# Minibinder swaps against a DUF7417 domain-containing protein

The target is a DUF7417 domain-containing protein, and the sequence used here may be just one domain of it.

Target sequence: MTDSIEADEAPPKRHMTTLEACLICEGEKEADEATVLEAWAYLIRTGVVWSLQGFYGRTAADLIEGGTISRDGKVLV

The binder is a helical minibinder of 69 residues.

Starting design: SMSREEYLRRAADKAIETFRRHPDFAREFARAAEEDIEPVRLVQAFGPDLSREERREVVRMILRELRAQ

This is the structural model for those sequences.
């Protein structure tokens, strides 16, 4: 039951909403680099990224082509 | 030629189409609009090159449509 004391001290993972992900990707909400990648991954997984203005689709495609995020929206780095 | 009003309408229509396809996102937007400024910030995801006041107008357009449903 106490297999990881450090996991108990890690910041709690927050459920990311679609609105929050968009704001992070726009730079309107501050987030570290790992969280920014998770926001892009979230928009890819849900498919929302393809419904937004063209910047989003181009950026998502670059992240997938470059191997940073999988087509399934999984961060690979 | 496209007027600014038509340009704003297109951004609103894109948001409404997105919200129809993603109802959880629509609920997030409506809840945020009751609380503060975040919906204005979100509008840029649907249409670039809008002033803050134009983004406020787009939010009003979206909310009118969502409320009518």
């Amino acid at each position: 039951m106490t297999d990881s004391i450090e996991a108990d001290e890690a910041p709690p993972k927050r459920h990311m909403t679609t609105l929050e992900a968009c704001l992070i990707c726009e730079g309107e909400k501050e987030a570290d680099e790992a969280t920014v990648l998770e926001a892009w991954a979230y928009l890819i997984r849900t498919g929302v990224v393809w419904s937004l203005q063209g910047f989003y689709g181009r950026t998502a495609a670059d992240l997938i082509e470059g191997g940073t995020i999988s087509r399934d929206g999984k961060v690979l780095v | 030629s496209m007027s600014r009003e038509e340009y704003l309408r297109r951004a609103a229509d894109k948001a409404i189409e997105t919200f129809r396809r993603h109802p959880d996102f629509a609920r997030e937007f409506a809840r945020a609009a009751e609380e503060d400024i975040e919906p204005v910030r979100l509008v840029q995801a649907f249409g670039p090159d809008l002033s803050r006041e134009e983004r406020r107008e787009v939010v009003r357009m979206i909310l009118r449509e969502l409320r009518a449903q």

The site spans two stretches of the target, Thr17 to Glu28 and Thr46 to Tyr56. Its nonpolar surface includes Leu19, Cys22, Leu23, Val48 and Leu52, alongside polar Thr18, Ser51 and Gln53 and acidic Glu26 and Glu28.

Every structure and binding outcome here comes from computation rather than experiment. Each trial applies one or more swaps to the incumbent, the best design so far.

## Trial 1: E28V + R41K

Binder Glu28, in helix 2, lies against target Thr17 and Thr18 and hydrogen-bonds to the backbone of target Thr18 and Leu19. Binder Arg41, in helix 3, forms a salt bridge with target Glu28. In simulations of the complex, the variant is predicted to bind far less favorably than the starting design.

No reliable pose emerges. Valine cannot make side-chain hydrogen bonds and lysine has less reach than arginine, so either swap could be responsible.

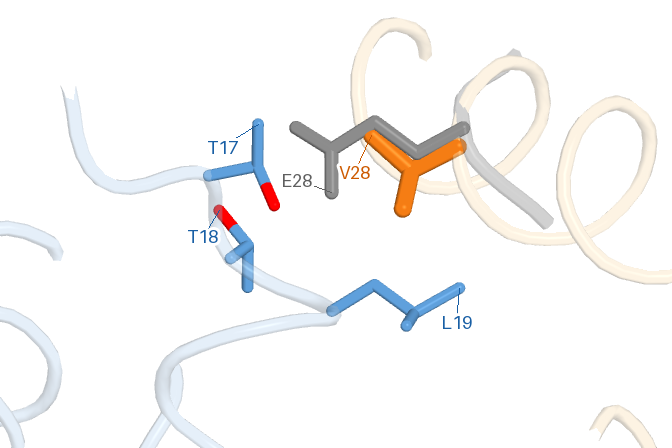
E28V laid onto the earlier pose, with the old side chain gray, the new one orange, and target Thr17, Thr18 and Leu19 blue. Only one of the repeated predictions is pictured each time, with dashes for its possible hydrogen bonds; some don't hold up in repeat predictions, and the text doesn't count them.

## Trial 2: H22F

Binder His22, in the loop after helix 1, rests on target Val48. The variant's predicted affinity increases, and H22F is carried forward.

Phe22 touches target Gly47 as well as Val48. Elsewhere, binder Arg21 gains a hydrogen bond to target Ser51, binder Arg41 gains one to the backbone of target Glu28, and binder Glu38 reaches target Leu19. A nonpolar ring probably suits this patch better than polar histidine.

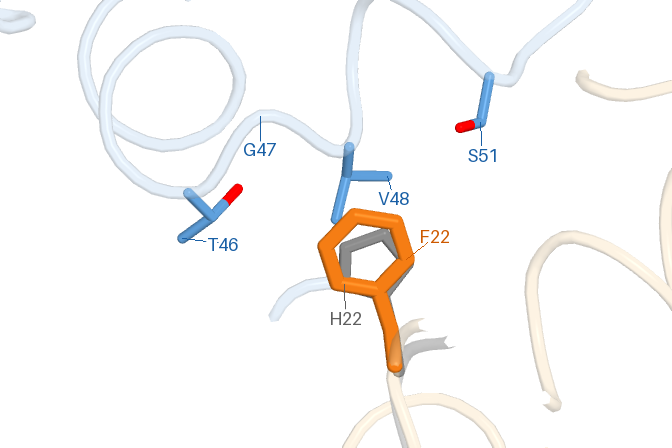
H22F beside target Thr46, Gly47, Val48 and Ser51.

## Trial 3: E28R + A45F

Binder Glu28 holds the backbone of target Thr18 and Leu19. Binder Ala45, in helix 3, touches target Tyr56, and its backbone hydrogen-bonds to target Glu26 and Gln53. With both swaps, the modelled binder ends up binding far worse.

The variant cannot be placed with confidence. Arginine cannot replace glutamate as a hydrogen-bond acceptor, and phenylalanine may be too bulky where the two backbones meet.

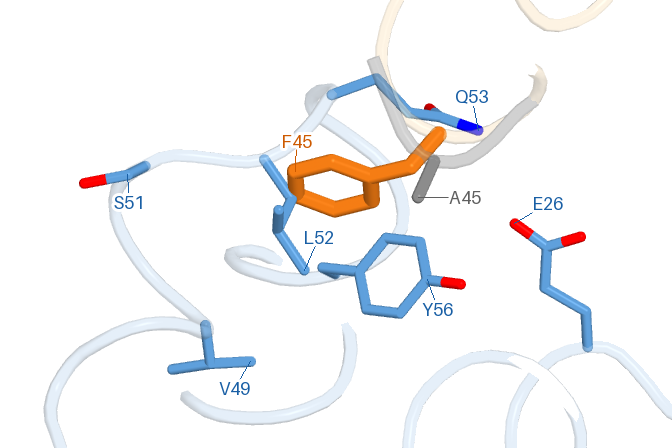
A45F laid onto the earlier pose, near target Glu26, Leu52, Gln53 and Tyr56.

## Trial 4: T18V

Binder Thr18, in helix 1, sits against target Ser51 and hydrogen-bonds to its backbone. The binder carrying T18V is predicted to underperform the incumbent.

Val18 keeps the contact but loses the hydrogen bond. Valine is close to threonine in shape, so the missing hydroxyl is the likely cause.

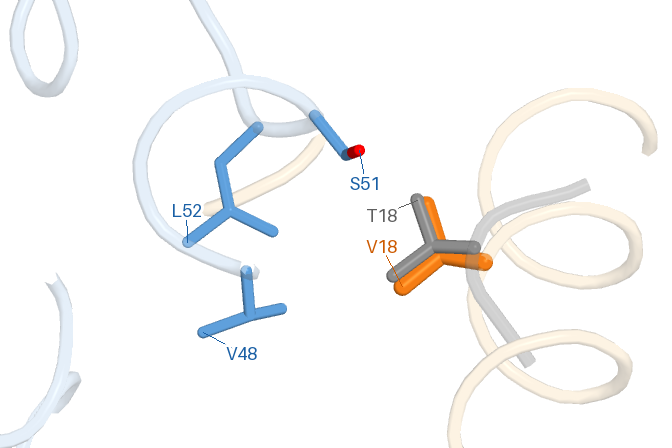
T18V with target Val48, Ser51 and Leu52.

## Trial 5: F29Y + E38D

Binder Phe29, in helix 2, has no lasting target contact, while binder Glu38, in helix 3, lies on target Leu19 and Leu23. If the binder takes on both swaps, its engagement is expected to be greatly impaired.

Neither new residue holds a contact, although binder Glu28 adds a hydrogen bond to target Thr17 and packing against target Leu19. The shorter aspartate may cover the leucines less well, but its effect cannot be separated from the tyrosine's.

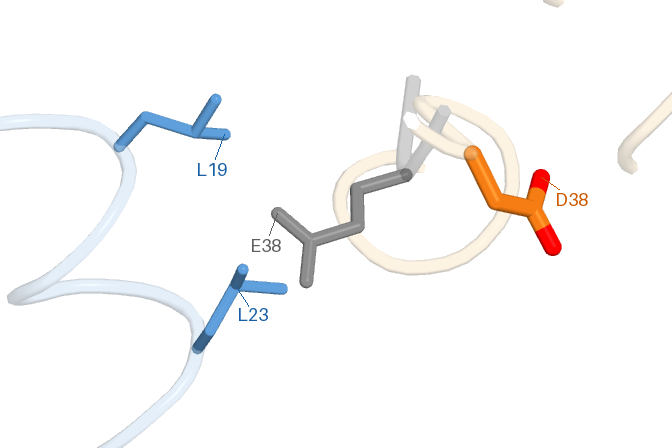
E38D with target Leu19 and Leu23.

## Trial 6: E38M

Binder Glu38, which leans on target Leu19 and Leu23, becomes the uncharged methionine. Relative to the incumbent, the swap weakens the computed association.

Although hydrophobic, Met38 does not settle on the leucines. Binder Arg41 picks up target Glu26, while binder Lys14 leaves target Leu52 and binder Glu28 stops packing against target Thr18. These scattered changes suggest that the binder sits differently.

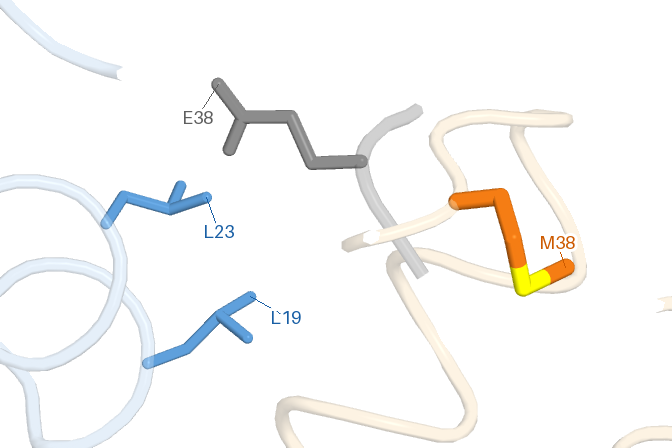
E38M with target Leu19 and Leu23.

## Trial 7: T18V + F29Y + A45V

Binder Thr18 bonds to target Ser51, binder Phe29 has no regular partner, and binder Ala45 meets target Glu26, Gln53 and Tyr56. In simulations, this variant is predicted to bind less favorably than the incumbent.

Val45 reaches target Cys22 and Leu52, but the hydrogen bonds at binder positions 18 and 45 disappear, and Tyr29 stays unengaged. T18V is unfavorable alone and may account for the decline, leaving the other swaps' effects unclear.

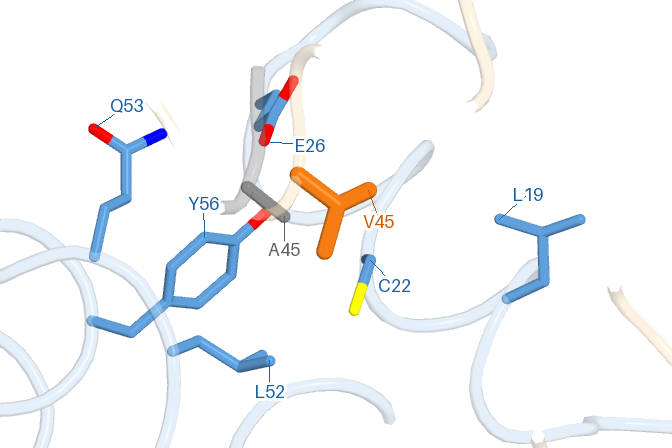
A45V among target Cys22, Glu26, Leu52, Gln53 and Tyr56.

## Trial 8: L42K

Binder Leu42, in helix 3, nestles against target Leu19 and Cys22. The variant's predicted affinity decreases.

Lys42 contacts target Glu28 instead. Binder Arg41 loses its salt bridge to that residue, and binder Glu38 leaves target Leu19 and Leu23. A charged side chain probably suits the nonpolar patch poorly and may compete with the neighboring arginine.

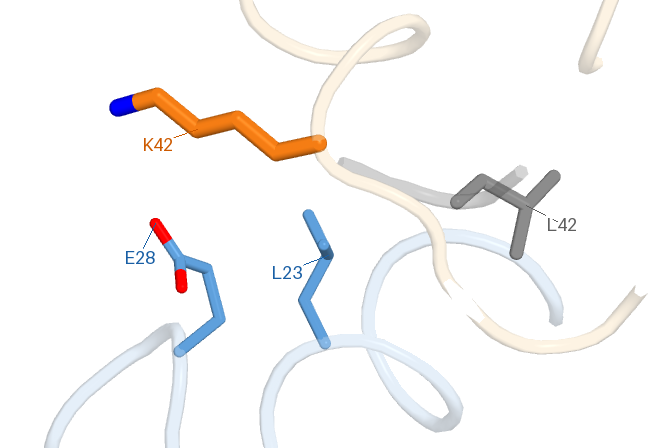
L42K with target Leu23 and Glu28, the old binder laid onto the new pose.

## Trial 9: T18V + E38D

Binder Thr18 bonds to the backbone of target Ser51, and binder Glu38 covers target Leu19 and Leu23. With this pair, the modelled binder ends up binding far worse.

Val18 touches target Ser51 and Leu52 without the hydrogen bond, and Asp38 keeps only target Leu23. Binder Lys14 trades target Leu52 for a bond to the Ser51 backbone. The drop exceeds that of T18V alone, suggesting that aspartate adds a cost in this setting.

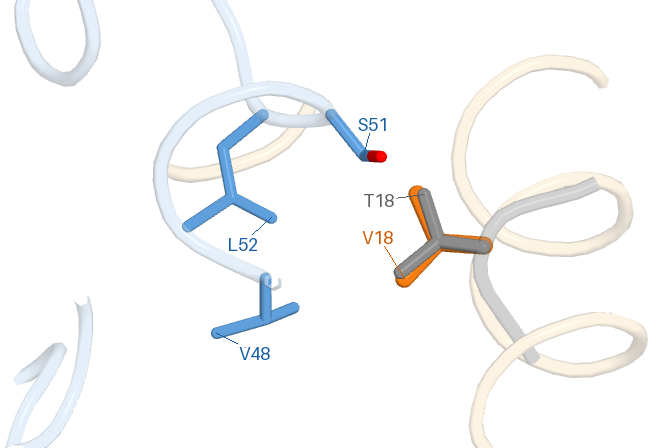
T18V beside target Val48, Ser51 and Leu52.

## Trial 10: F25Q + L42A

Binder Phe25, in helix 2, spans target Thr18, Leu19 and Val48, and binder Leu42 meets target Leu19 and Cys22. The binder carrying both swaps is predicted to fall far short of the incumbent.

The model finds no dependable pose. Making one side chain polar and shortening the other probably strips away much of the hydrophobic center of the interface, though each swap's share is unknown.

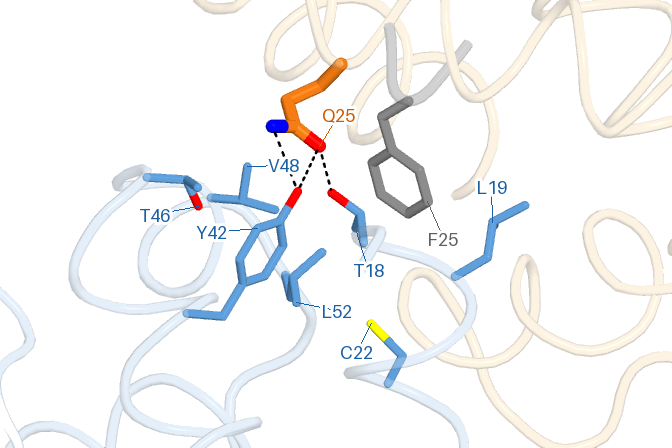
F25Q among target Thr18, Leu19, Cys22, Val48 and Leu52.

## Trial 11: A32L + E38D + A45V

Binder Ala32, in helix 2, only grazes target Leu19. Binder Glu38 touches target Leu19 and Leu23, and binder Ala45 meets target Glu26, Gln53 and Tyr56. With these swaps, engagement is expected to be severely impaired.

Leu32 presses on target Leu19, while Asp38 loses its hold. Val45 contacts target Cys22, Glu26, Leu52 and Tyr56 and keeps the backbone bond to Gln53. The added packing does not explain the decline, which could reflect crowding by leucine or the contacts lost at binder position 38.

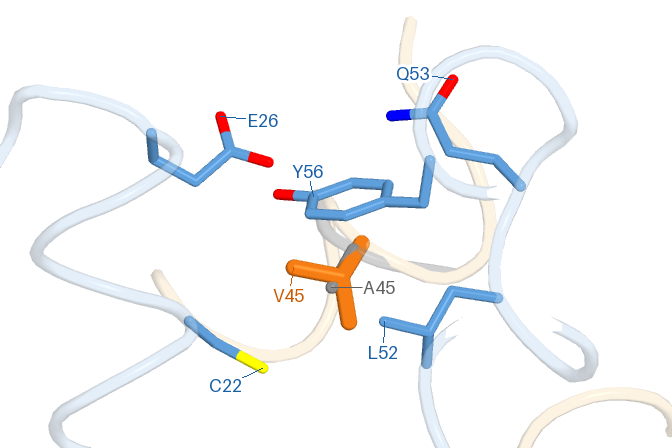
A45V with target Cys22, Glu26, Leu52, Gln53 and Tyr56.

## Trial 12: R21L

Binder Arg21, at the end of helix 1, hydrogen-bonds to target Ser51. Relative to the incumbent, R21L weakens the predicted association.

Leu21 merely brushes the serine. Losing a long polar side chain is the likely cost, even though binder Lys14 gains a bond to the backbone of target Ser51.

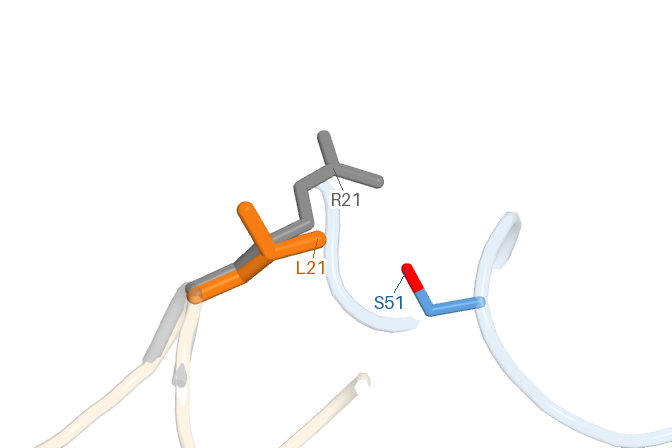
R21L beside target Ser51.

## Trial 13: K14A

Binder Lys14, in helix 1, lies against target Leu52. In simulations, the alanine variant is predicted to bind less favorably than the incumbent.

Ala14 makes no lasting contact. Lysine's hydrocarbon stem probably supplies useful packing, and its charge may also suit this acidic target.

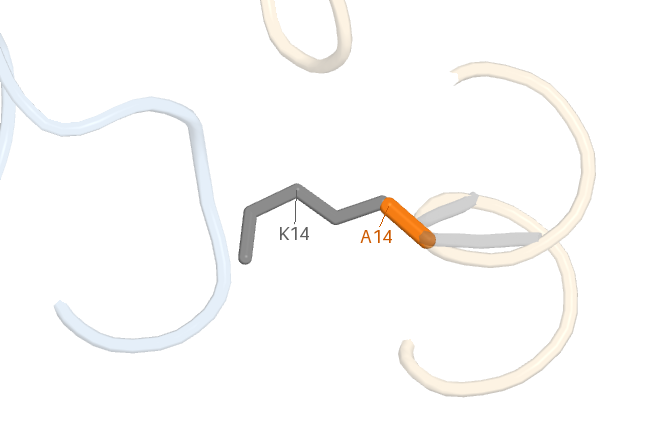
K14A, with the old binder laid onto the new pose.

## Trial 14: R27A + E38D + R52E

Binder Arg27, in helix 2, and Arg52, in helix 4, have no persistent target contacts, while binder Glu38 rests on target Leu19 and Leu23. The variant's predicted affinity increases, and all three swaps join H22F in the incumbent.

Ala27 and Glu52 remain unengaged, and Asp38 touches only target Leu23. Hydrogen bonds from binder Arg41 to the target Glu28 backbone and from binder Ala45 to target Glu26 are lost. The contacts do not explain the gain. Since E38D also appears in much poorer variants, its effect may depend on the accompanying swaps, or they may outweigh it.

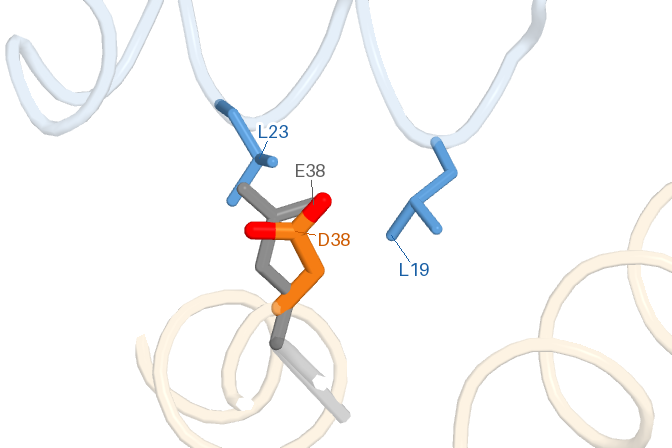
E38D beside target Leu19 and Leu23.

## Trial 15: F22H + F46L

Binder Phe22 covers target Gly47 and Val48, and binder Phe46, in helix 3, rests on target Leu52. With both replaced, the binder is expected to end up binding far worse.

His22 and Leu46 keep the same partners, but binder Lys14 leaves target Leu52, binder Thr18 loses its bond to target Ser51, and binder Phe25 leaves target Leu19. The phenyl rings may help seat the wider interface. This agrees with trial 2, although the effect of F46L is not isolated.

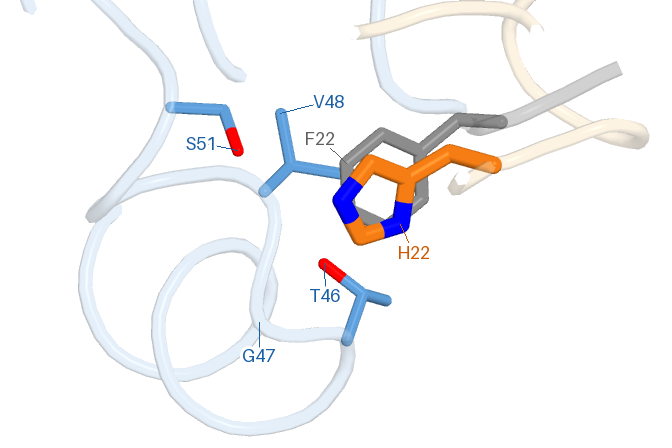
F22H beside target Thr46, Gly47, Val48 and Ser51.

## Trial 16: F29Y

Binder Phe29, which has no regular target partner, gains a hydroxyl with no accompanying swap. The binder carrying F29Y is predicted to underperform the incumbent.

Tyr29 also makes no lasting contact, so the contacts offer no explanation. The hydroxyl might disturb the binder's own packing, which could also contribute in trials 5 and 7.

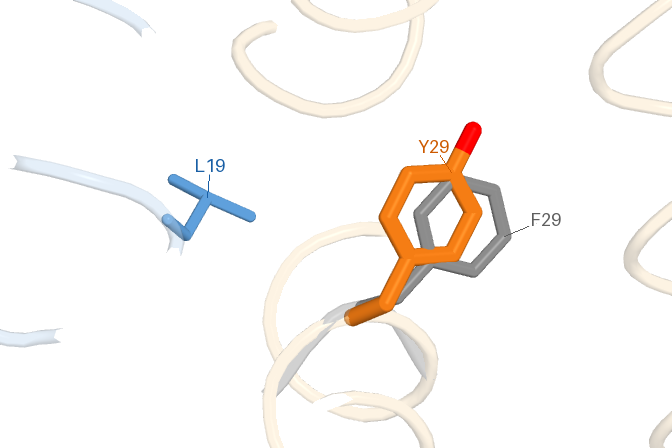
F29Y with target Leu19.

## Trial 17: P39A + A45V

Binder Pro39, in helix 3, has no sustained target contact. Binder Ala45 touches target Tyr56 and shares a backbone hydrogen bond with target Gln53. If the binder takes on both swaps, its engagement is expected to be enhanced, and both are kept.

Val45 retains those interactions and adds target Cys22 and Leu52, while binder Phe25 also reaches target Cys22. Ala39 stays unengaged. Valine plausibly fills spare room, and removing proline may let the helix adjust. Neither earns sole credit, especially as A45V also appears in the unfavorable trials 7 and 11.

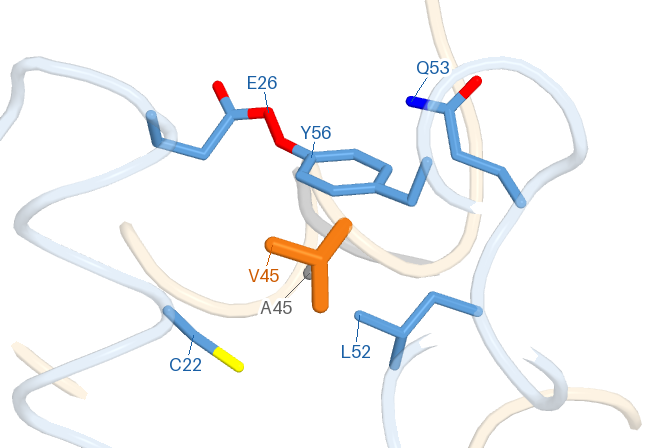
A45V amid target Cys22, Glu26, Leu52, Gln53 and Tyr56.

## H22F + R27A + E38D + P39A + A45V + R52E

The best design overall comes from trial 17 and carries these six swaps. It is predicted to bind far better than the starting design, with a confidently modelled interface.

Final design: SMSREEYLRRAADKAIETFRRFPDFAAEFARAAEEDIDAVRLVQVFGPDLSEEERREVVRMILRELRAQ

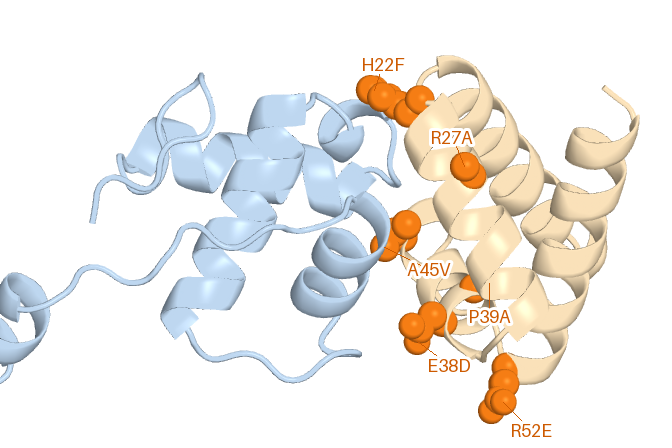
The whole final complex, with the target pale blue, the binder pale orange, and side chains that differ from the start as orange spheres.

## What this target wants from a binder

The predictions favor a hydrophobic center. Binder Phe22 covers target Gly47 and Val48, while binder Phe25, Leu42, Val45 and Phe46 together cover target Leu19, Cys22, Val48, Leu52 and Tyr56. Binder position 45 appears to need a compact side chain that preserves its backbone bond to target Gln53.

Around that center, they favor specific polar residues on the binder: Thr18 for the backbone of target Ser51, Glu28 for the backbone of target Thr18 and Leu19, and Arg41 for a salt bridge with target Glu28. The last two are tested only in combined swaps. The long side chains of binder Lys14 and Arg21 are also preferred. Binder Gln44 and Pro48 contact target Gln53 but are never varied.

The predictions disfavor alanine at binder position 14, valine at 18, leucine at 21, tyrosine at 29, methionine at 38 and lysine at 42, as well as combinations that thin the hydrophobic center. Binder Ala27, Asp38, Ala39, Val45 and Glu52 are favored only as parts of combinations, so their predicted benefit may not transfer singly.